Target, the putative toxin RelG from Desulfobacteraceae: MYRVSFTPVAAEMFHSLHPDIRKEIKAATKELYNNPWLGKHLEDCLASFYSLRVKRYRIIYKVDNEKRIVVVCAIGHRRDVYDVASELL

Starting nanobody binder, numbered sequentially along the chain: QVQLVESGGGLVQPGGSLRLSCAASGITSYLVDAGWYRQAPGKQRELVARSGMDWMEDYADSVKGRFTISRDNDKSTVYLQMNSLKPEDTAVYYCNIVHYDRGSRRLEESWGQGTQVTVSS

In silico complex, binder last:
């Protein structure tokens, strides 16, 4: 089982979400405890990230296999997901 | 170089309380995850509590409802509030922190030296 954590930026993004979406994001991040590979592995310059779909939102995260930890780096609307991930580089 | 200093351990009667503190210094970026582990004589080190986010707290079954992990990110300090202590909680408690190291651009894990908690029957 992997540990799941948030960067400070991701935590702020989470707290700014509407309560209904926060509930869905919580459920999705709990699934990452058991399977960090549920998200889609991004390509090209974003290859260090995974993207997990939650309705119209995406959870952008990295996986550190050595420490068995998932780090949620951002939560963004699907329309903005690549811009959000690019700013994390 | 990151250094962790635990404090707050000691001898306490069953049913008592202790608050452990872990002060981190030398963090170059941000704290990603923090936790407490414990090791009793003759046993393996085990997870007690970890915190990434409010709902991302993970507790050992044996301490749920009695122990509470918390963080003060401004002070880079992690706490463990331990209530309703039992003799079975007797162990050395170790602080563990995962942080992002800006220089290496990697997650780095650091351990404290431990603080003794003894619950006398």
């Amino acid at each position: 089982m992997y540990r799941v954590s948030f960067t400070p930026v991701a935590a702020e993004m989470f707290h700014s979400l509407h309560p209904d979406i926060r509930k869905e994001i919580k459920a999705a991040t709990k699934e990452l405890y058991n399977n960090p590979w549920l998200g889609k592995h991004l390509e090209d310059c974003l290859a260090s990230f995974y993207s997990l779909r939650v309705k119209r939102y995406r959870i952008i995260y990295k996986v550190d296999n050595e420490k068995r930890i998932v780090v949620v780096c951002a939560i963004g609307h699907r329309r903005d997901v690549y811009d959000v991930a690019s700013e994390l580089l | 170089q990151v250094q962790l200093v635990e404090s707050g351990g000691g001898l306490v009667q069953p049913g008592g309380s202790l608050r452990l503190s872990c002060a981190a210094s030398g963090i170059t970026s941000y704290l990603v995850d923090a936790g407490w582990y414990r090791q009793a004589p003759g046993k393996q080190r085990e997870l007690v509590a970890r915190s990434g986010m409010d709902w991302m707290e993970d507790y050992a079954d044996s301490v749920k409802g009695r122990f509470t992990i918390s963080r003060d990110n401004d002070k880079s300090t992690v706490y463990l509030q331990m209530n309703s202590l039992k003799p079975e909680d007797t162990a050395v408690y170790y602080c563990n922190i995962v942080h992002y190291d800006r220089g290496s651009r990697r997650l780095e894990e650091s351990w404290g030296q431990g603080t003794q908690v003894t619950v006398s029957s």

All structures are computed, and each binding outcome is a prediction from a modelled interface, not a measurement.

## Variant 1: W55->Y

With W55->Y in the binder's CDR2, the modelled complex appears far less stable than that of the starting design, which remains the template. W55 lies against target F6, F14 and K26 and hydrogen bonds to target T29. The variant has no reliable pose, but tyrosine's hydroxyl may suit this largely nonpolar patch poorly.

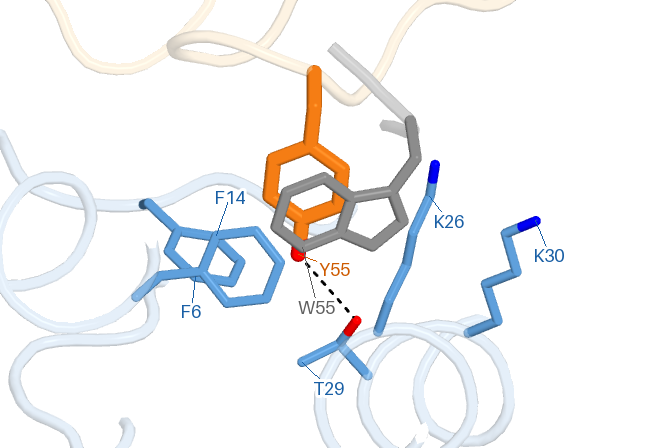
W55->Y, with the old side chain in gray, the new one in orange, and target F6, F14, K26, T29 and K30 in blue. These views use one predicted model apiece and draw its polar contacts as dashes; the text goes by what most predictions agree on, which may be fewer bonds.

## Variant 2: G52->A and L107->V

Carrying G52->A in CDR2 and L107->V in CDR3, the binder is about unchanged in predicted binding, and neither edit is kept. A52 rests on target S5, which glycine only grazes, and binder V32 gains packing on target S5, F6 and T7. V107 keeps target V71 but loses leucine's contacts with target D64 and K67, so gains and losses may cancel.

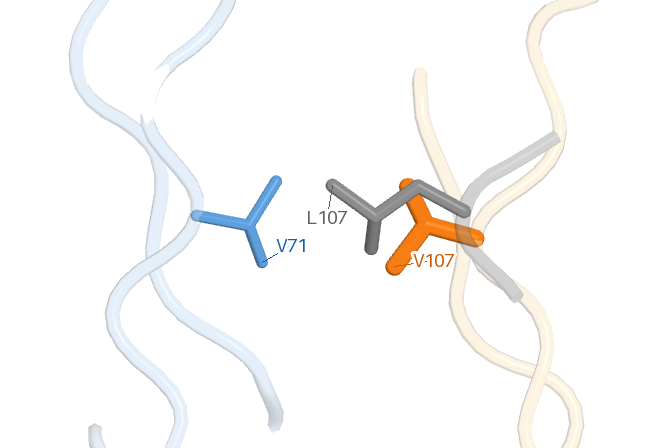
L107->V beside target V71, with the old binder laid onto the new pose.

## Variant 3: L107->K

The prediction is that L107->K greatly weakens binding. L107 sits against target D64, K67 and V71, with a backbone hydrogen bond to K67. The lysine variant cannot be placed with confidence, plausibly because it brings a positive charge beside target K67 and the nonpolar V71.

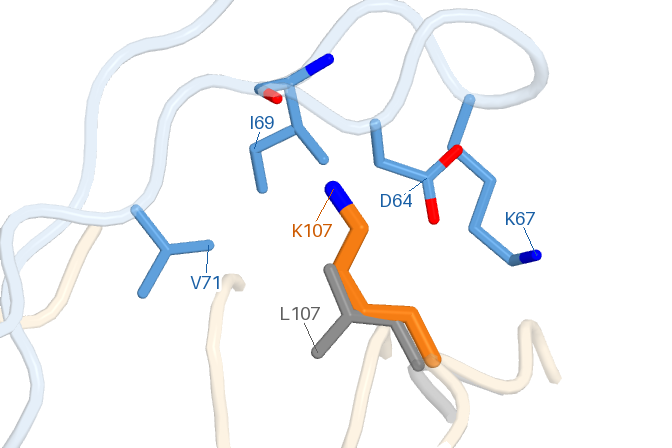
L107->K laid onto the earlier design's pose, with target D64, K67, I69 and V71.

## Variant 4: Y30->M and E57->W

Edited by Y30->M in CDR1 and E57->W in CDR2, the binder is expected to bind less strongly. Y30 covers target T7 and P8, while E57 has no lasting contact. Aromatic rings stack well on proline, so losing the tyrosine may matter, but the new pose is uncertain and the edits cannot be separated.

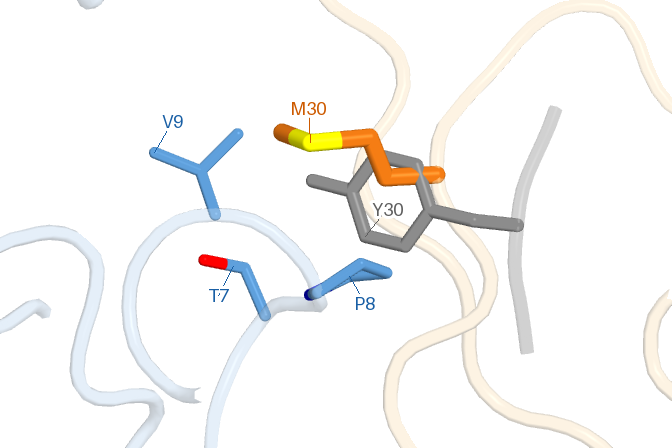
Y30->M near target T7, P8 and V9.

## Variant 5: L31->V and M56->L

With L31->V in CDR1 and M56->L in CDR2, the modelled complex appears far more stable, and this variant becomes the template. L56 keeps methionine's packing on target V4, F6 and T29, adds target K30 and Y33, and makes a backbone hydrogen bond to Y33. Binder V98 also settles against target I69.

Leucine is branched and less flexible than methionine, and may fit this hydrophobic surface more snugly. Binder position 31 has no steady contact before or after, but it could shape its loop, so the gain belongs to the pair.

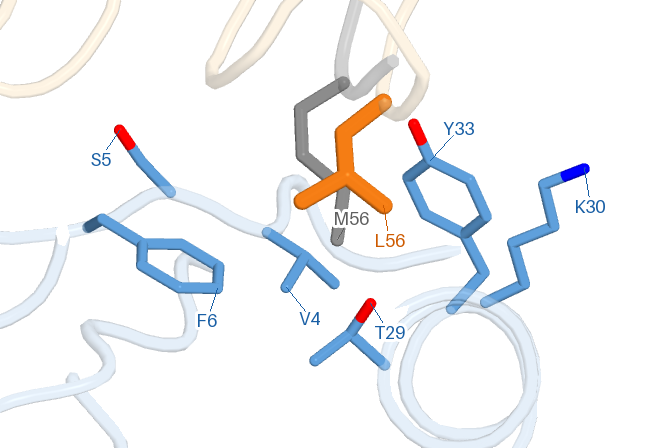
M56->L among target V4, S5, F6, T29, K30 and Y33.

## Variant 6: R50->S and G52->A

Carrying R50->S and G52->A in CDR2, the binder is severely impaired in predicted binding relative to the new template. R50 lies against target R3 despite their like charges, and G52 skims target V4 and S5. No dependable pose emerges. Arginine's packing may be worth more than relief from repulsion, though the methyl group added at 52 could also contribute.

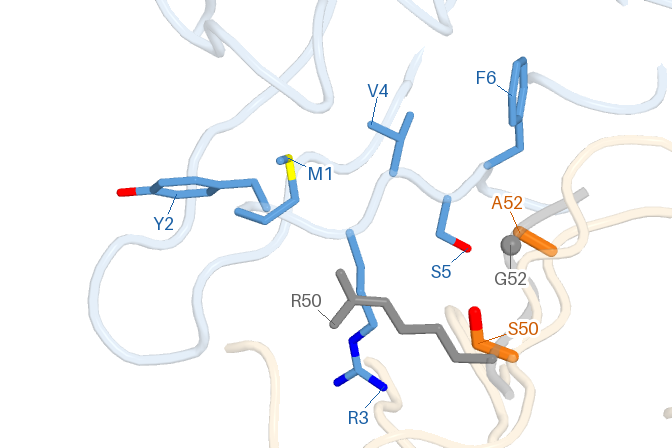
R50->S and G52->A beside target residues M1 through F6.

## Variant 7: Y30->R and D58->E

Y30->R together with the CDR2 edit D58->E is predicted to weaken binding. R30 only brushes target P8, where tyrosine covers both T7 and P8. Binder position 58 trades a glancing contact with target M1 for one with target Y33. Elsewhere, binder E109 loses its salt bridge to target R3, and binder L56 and V98 lose packing on target K30 and I69, respectively.

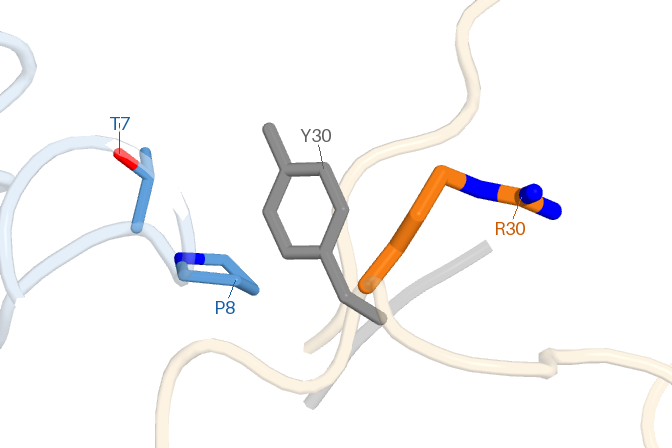
Y30->R next to target T7 and P8.

## Variant 8: D58->E

With D58->E alone, the binder is expected to bind more strongly, and the edit joins the template. D58 hardly reaches target M1, whereas E58 packs against target Y33, probably thanks to its extra methylene. New hydrogen bonds link binder D33 to target S5 and binder R50 to the backbone of target V4. This points to Y30->R as the liability in variant 7.

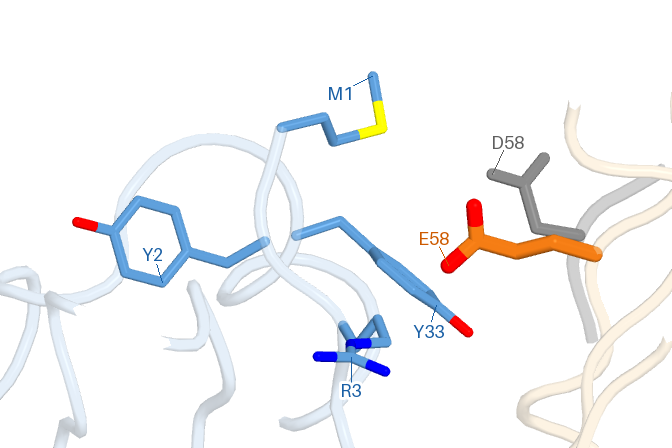
D58->E with target M1, Y2, R3 and Y33.

## Variant 9: R105->N

With R105->N in CDR3, the modelled complex appears about as stable as the template's, and the edit is not kept. Neither side chain holds a contact with the target, which likely explains why removing the charge matters so little.

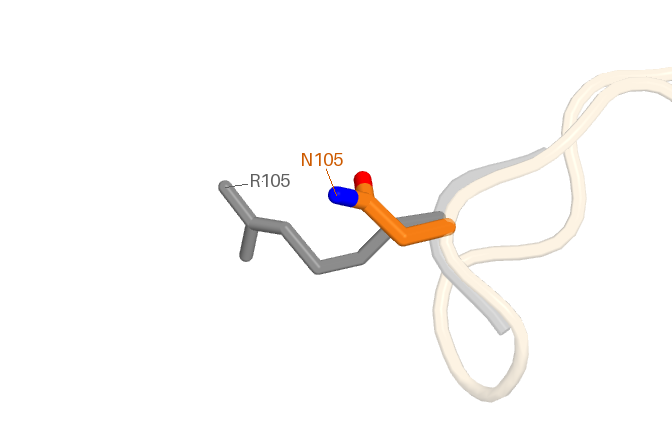
R105->N, with no target residue close enough to draw.

## Variant 10: G52->A and M53->L

Carrying G52->A and M53->L in CDR2, the binder is greatly impaired in predicted binding. In this template, G52 forms a backbone-to-backbone hydrogen bond with target F6, whereas A52 presses on target S5. L53 keeps methionine's contact with target F6 but loses A11, and binder D33 lets go of target S5 and I69. An added methyl and a branched neighbor may disturb the close fit along the target strand, though neither edit is isolated.

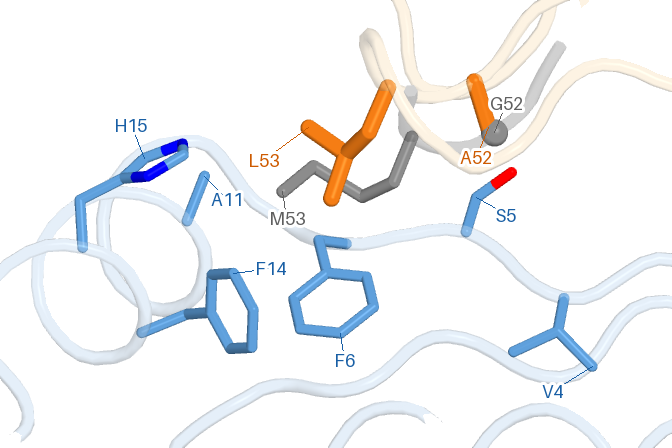
G52->A and M53->L with target V4, S5, F6, A11, F14 and H15.

## Variant 11: L56->A

The prediction for L56->A is much weaker binding. Leucine spans target V4, F6, T29, K30 and Y33, while alanine merely grazes V4 and Y33. Hydrogen bonds from binder D33, R50 and W55 also disappear, suggesting that hydrophobic bulk at 56 seats the surrounding interface.

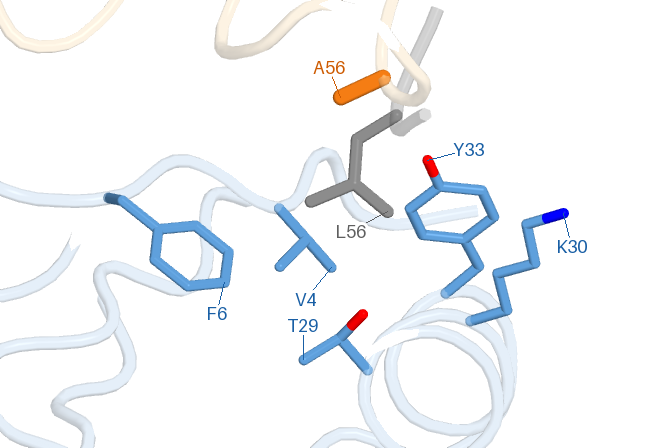
L56->A among target V4, F6, T29, K30 and Y33.

## Variant 12: R50->I and E109->S

Edited by R50->I and, in CDR3, E109->S, the binder is expected to bind far less strongly. R50 lies along target R3 and hydrogen bonds to target V4 and S5, while E109 forms a salt bridge with R3 and touches target K67. The variant's pose is unresolved, but isoleucine's side chain cannot hydrogen bond and serine has no charge, so the pair probably dismantles this polar network.

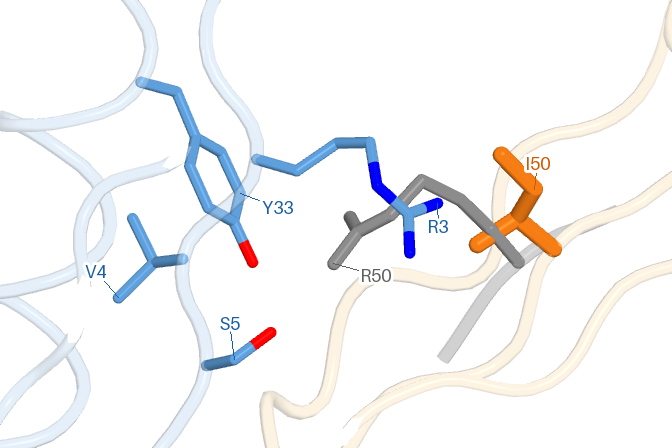
R50->I near target R3, V4, S5 and Y33.

## Variant 13: D33->K

With D33->K in CDR1, the modelled complex appears far less stable than the template's. D33 makes a salt bridge with target R3, hydrogen bonds to target S5 and rests on target I69. No trustworthy pose is found for lysine, whose reversed charge likely turns attraction to R3 into repulsion.

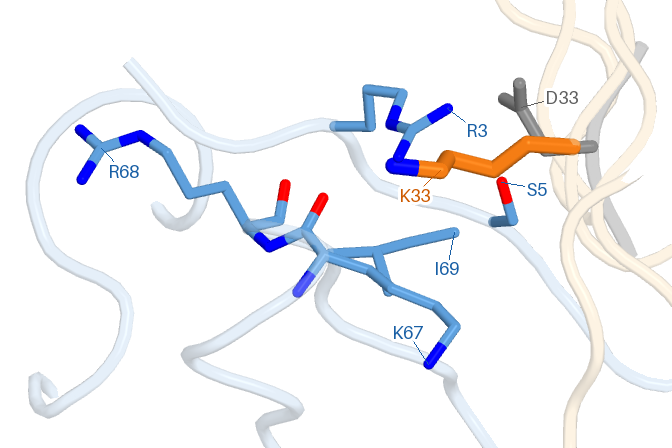
D33->K laid onto the earlier design's pose, with target R3, S5, K67, R68 and I69.

## Variant 14: W55->I and E57->I

Carrying W55->I and E57->I, the binder is improved in predicted binding, and both edits enter the template. I55 keeps tryptophan's packing on target F6 and F14 and adds target A11 and H15. It gives up packing on target K26 and K30 and the hydrogen bond to T29, but gains a backbone hydrogen bond to K26. I57 loses glutamate's faint contact with target Y33, to which binder E58 now hydrogen bonds.

Set beside variant 1, this suggests that nonpolar fit matters more at 55 than an aromatic ring, although the share due to E57->I is unknown.

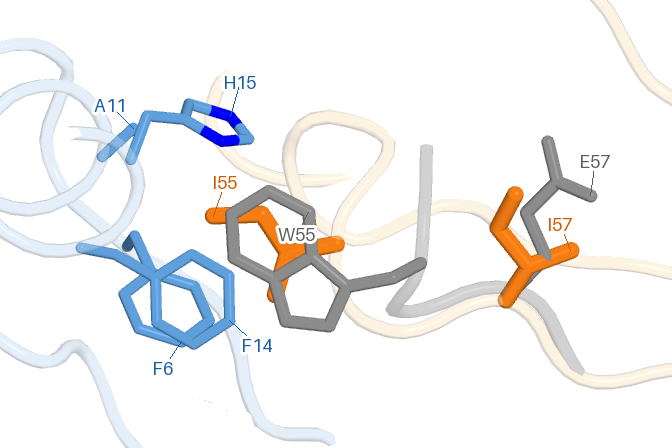
W55->I and E57->I with target F6, A11, F14 and H15, the old binder laid onto the new pose.

## Variant 15: L56->G and E108->S

L56->G with the CDR3 edit E108->S is predicted to weaken binding sharply. L56 now nestles against target V4, F6, K26 and K30, whereas E108 scarcely meets target K67. The variant cannot be positioned reliably. Losing leucine is the likelier cause given variant 11, but E108->S is not tested alone.

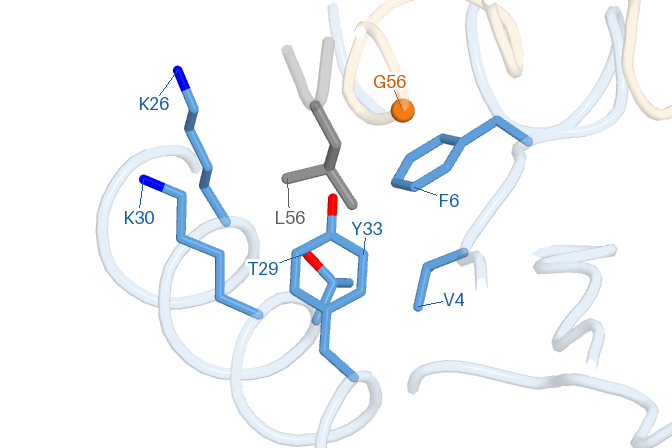
L56->G among target V4, F6, K26, T29, K30 and Y33.

## Variant 16: Y30->D and M53->L

With Y30->D and M53->L, the binder is expected to bind much less strongly. D30 still touches target P8, but offers it a small charged group in place of a ring. M53 reaches target F6, P8 and A11, while L53 meets only T7 and P8, and binder E58 loses its hydrogen bond to target Y33. New contacts, including binder Y100 with target K62, apparently do not compensate. Either edit could be responsible.

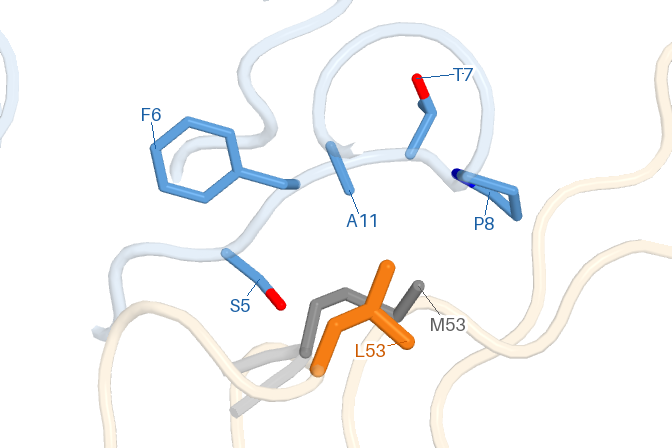
M53->L beside target S5, F6, T7, P8 and A11.

## Variant 17: R102->Y

With R102->Y in CDR3, the modelled complex appears about as stable as the template's, which stays in place. Neither arginine nor tyrosine engages the target steadily, so the new ring seems to have nothing to pack against.

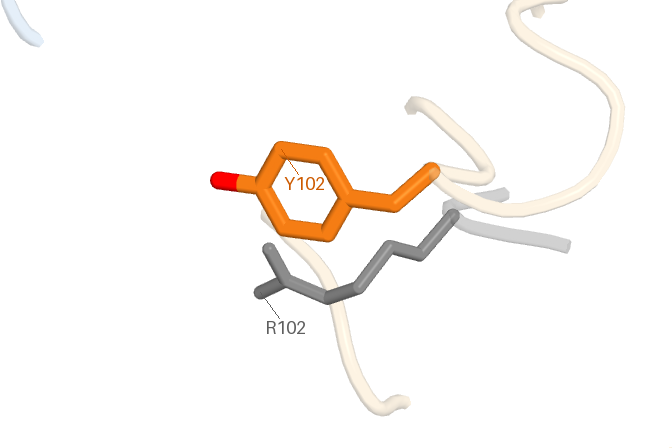
R102->Y, with no target residue near enough to show.

## Variant 18: G52->A and L107->V

Carrying G52->A and L107->V on the current template, the binder is severely impaired in predicted binding. A52, like glycine, only skims target V4, S5 and F6, and V107 keeps target K67 while adding D64 and I69. These local contacts do not explain the drop. It may arise elsewhere, since binder V32 loses its backbone hydrogen bond to target S5 and binder D33 its salt bridge to target R3. The same pair is neutral in variant 2, so its effect depends on the template.

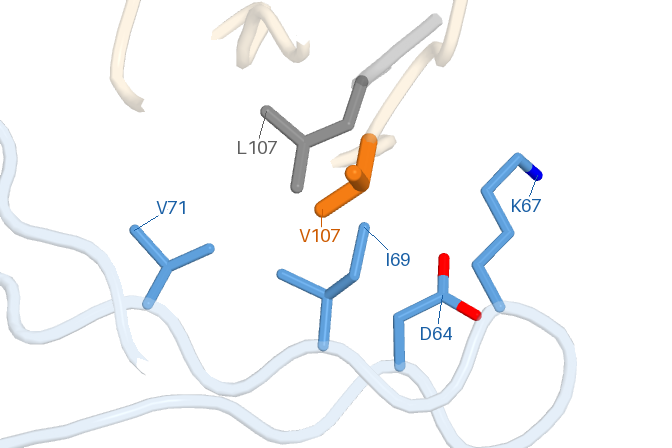
L107->V with target D64, K67, I69 and V71.

## Variant 19: G52->A and R102->Y

The prediction is that G52->A with R102->Y weakens binding. A52 leans on target S5, where glycine makes only light contact, and Y102 stays clear of the target. Binder V32, D33 and R50 all gain contacts with target S5, so the contacts do not account for the loss. Since R102->Y alone is neutral, G52->A is the probable cause, perhaps because this template needs glycine's backbone freedom.

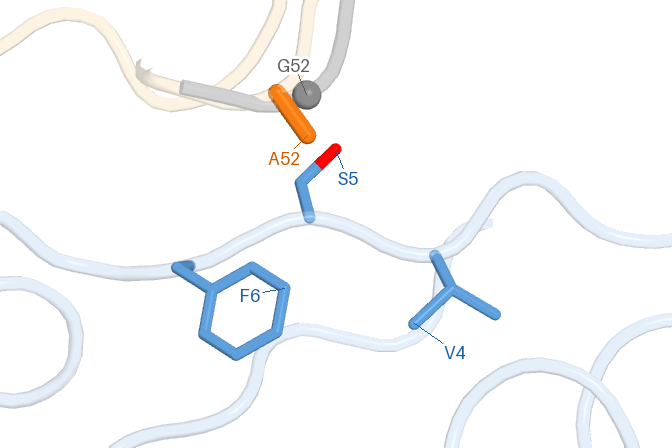
G52->A beside target V4, S5 and F6.

## The final design and what RelG favors

The best design is variant 14, which carries L31->V, W55->I, M56->L, E57->I and D58->E. Its interface is modelled with confidence, and it is predicted to bind far better than the starting design.

Final sequence: QVQLVESGGGLVQPGGSLRLSCAASGITSYVVDAGWYRQAPGKQRELVARSGMDILIEYADSVKGRFTISRDNDKSTVYLQMNSLKPEDTAVYYCNIVHYDRGSRRLEESWGQGTQVTVSS

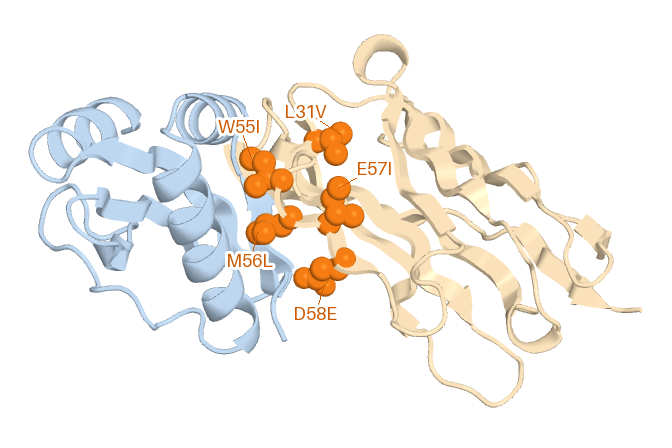
The whole final complex, with the target in pale blue, the binder in pale orange and the side chains that differ from the start as orange spheres.

The predictions favor a hydrophobic CDR2 gathered around target F6 and the adjoining helices. Binder M53 reaches target P8 and A11, I55 extends to target F14 and H15, and L56 covers target V4, K26 and K30. Beside this core, glutamate at binder position 58 reaches target Y33 where aspartate does not.

They also favor a polar network around target R3, with acidic side chains at binder positions 33 and 109 and arginine at 50. At the edges, binder Y30 supplies a ring for target P8, V32 makes a backbone hydrogen bond to target S5, and L107 lies against target K67.

The changes to avoid are shrinking binder L56, placing lysine at 33 or 107, and placing tyrosine at 55. Every variant replacing binder Y30, R50 or M53 is also predicted to bind worse, though each carries a second edit. Glycine is the safer choice at 52, where alanine is tolerated only in the starting design. The single edits at binder positions 102 and 105, away from the target, offer no predicted gain.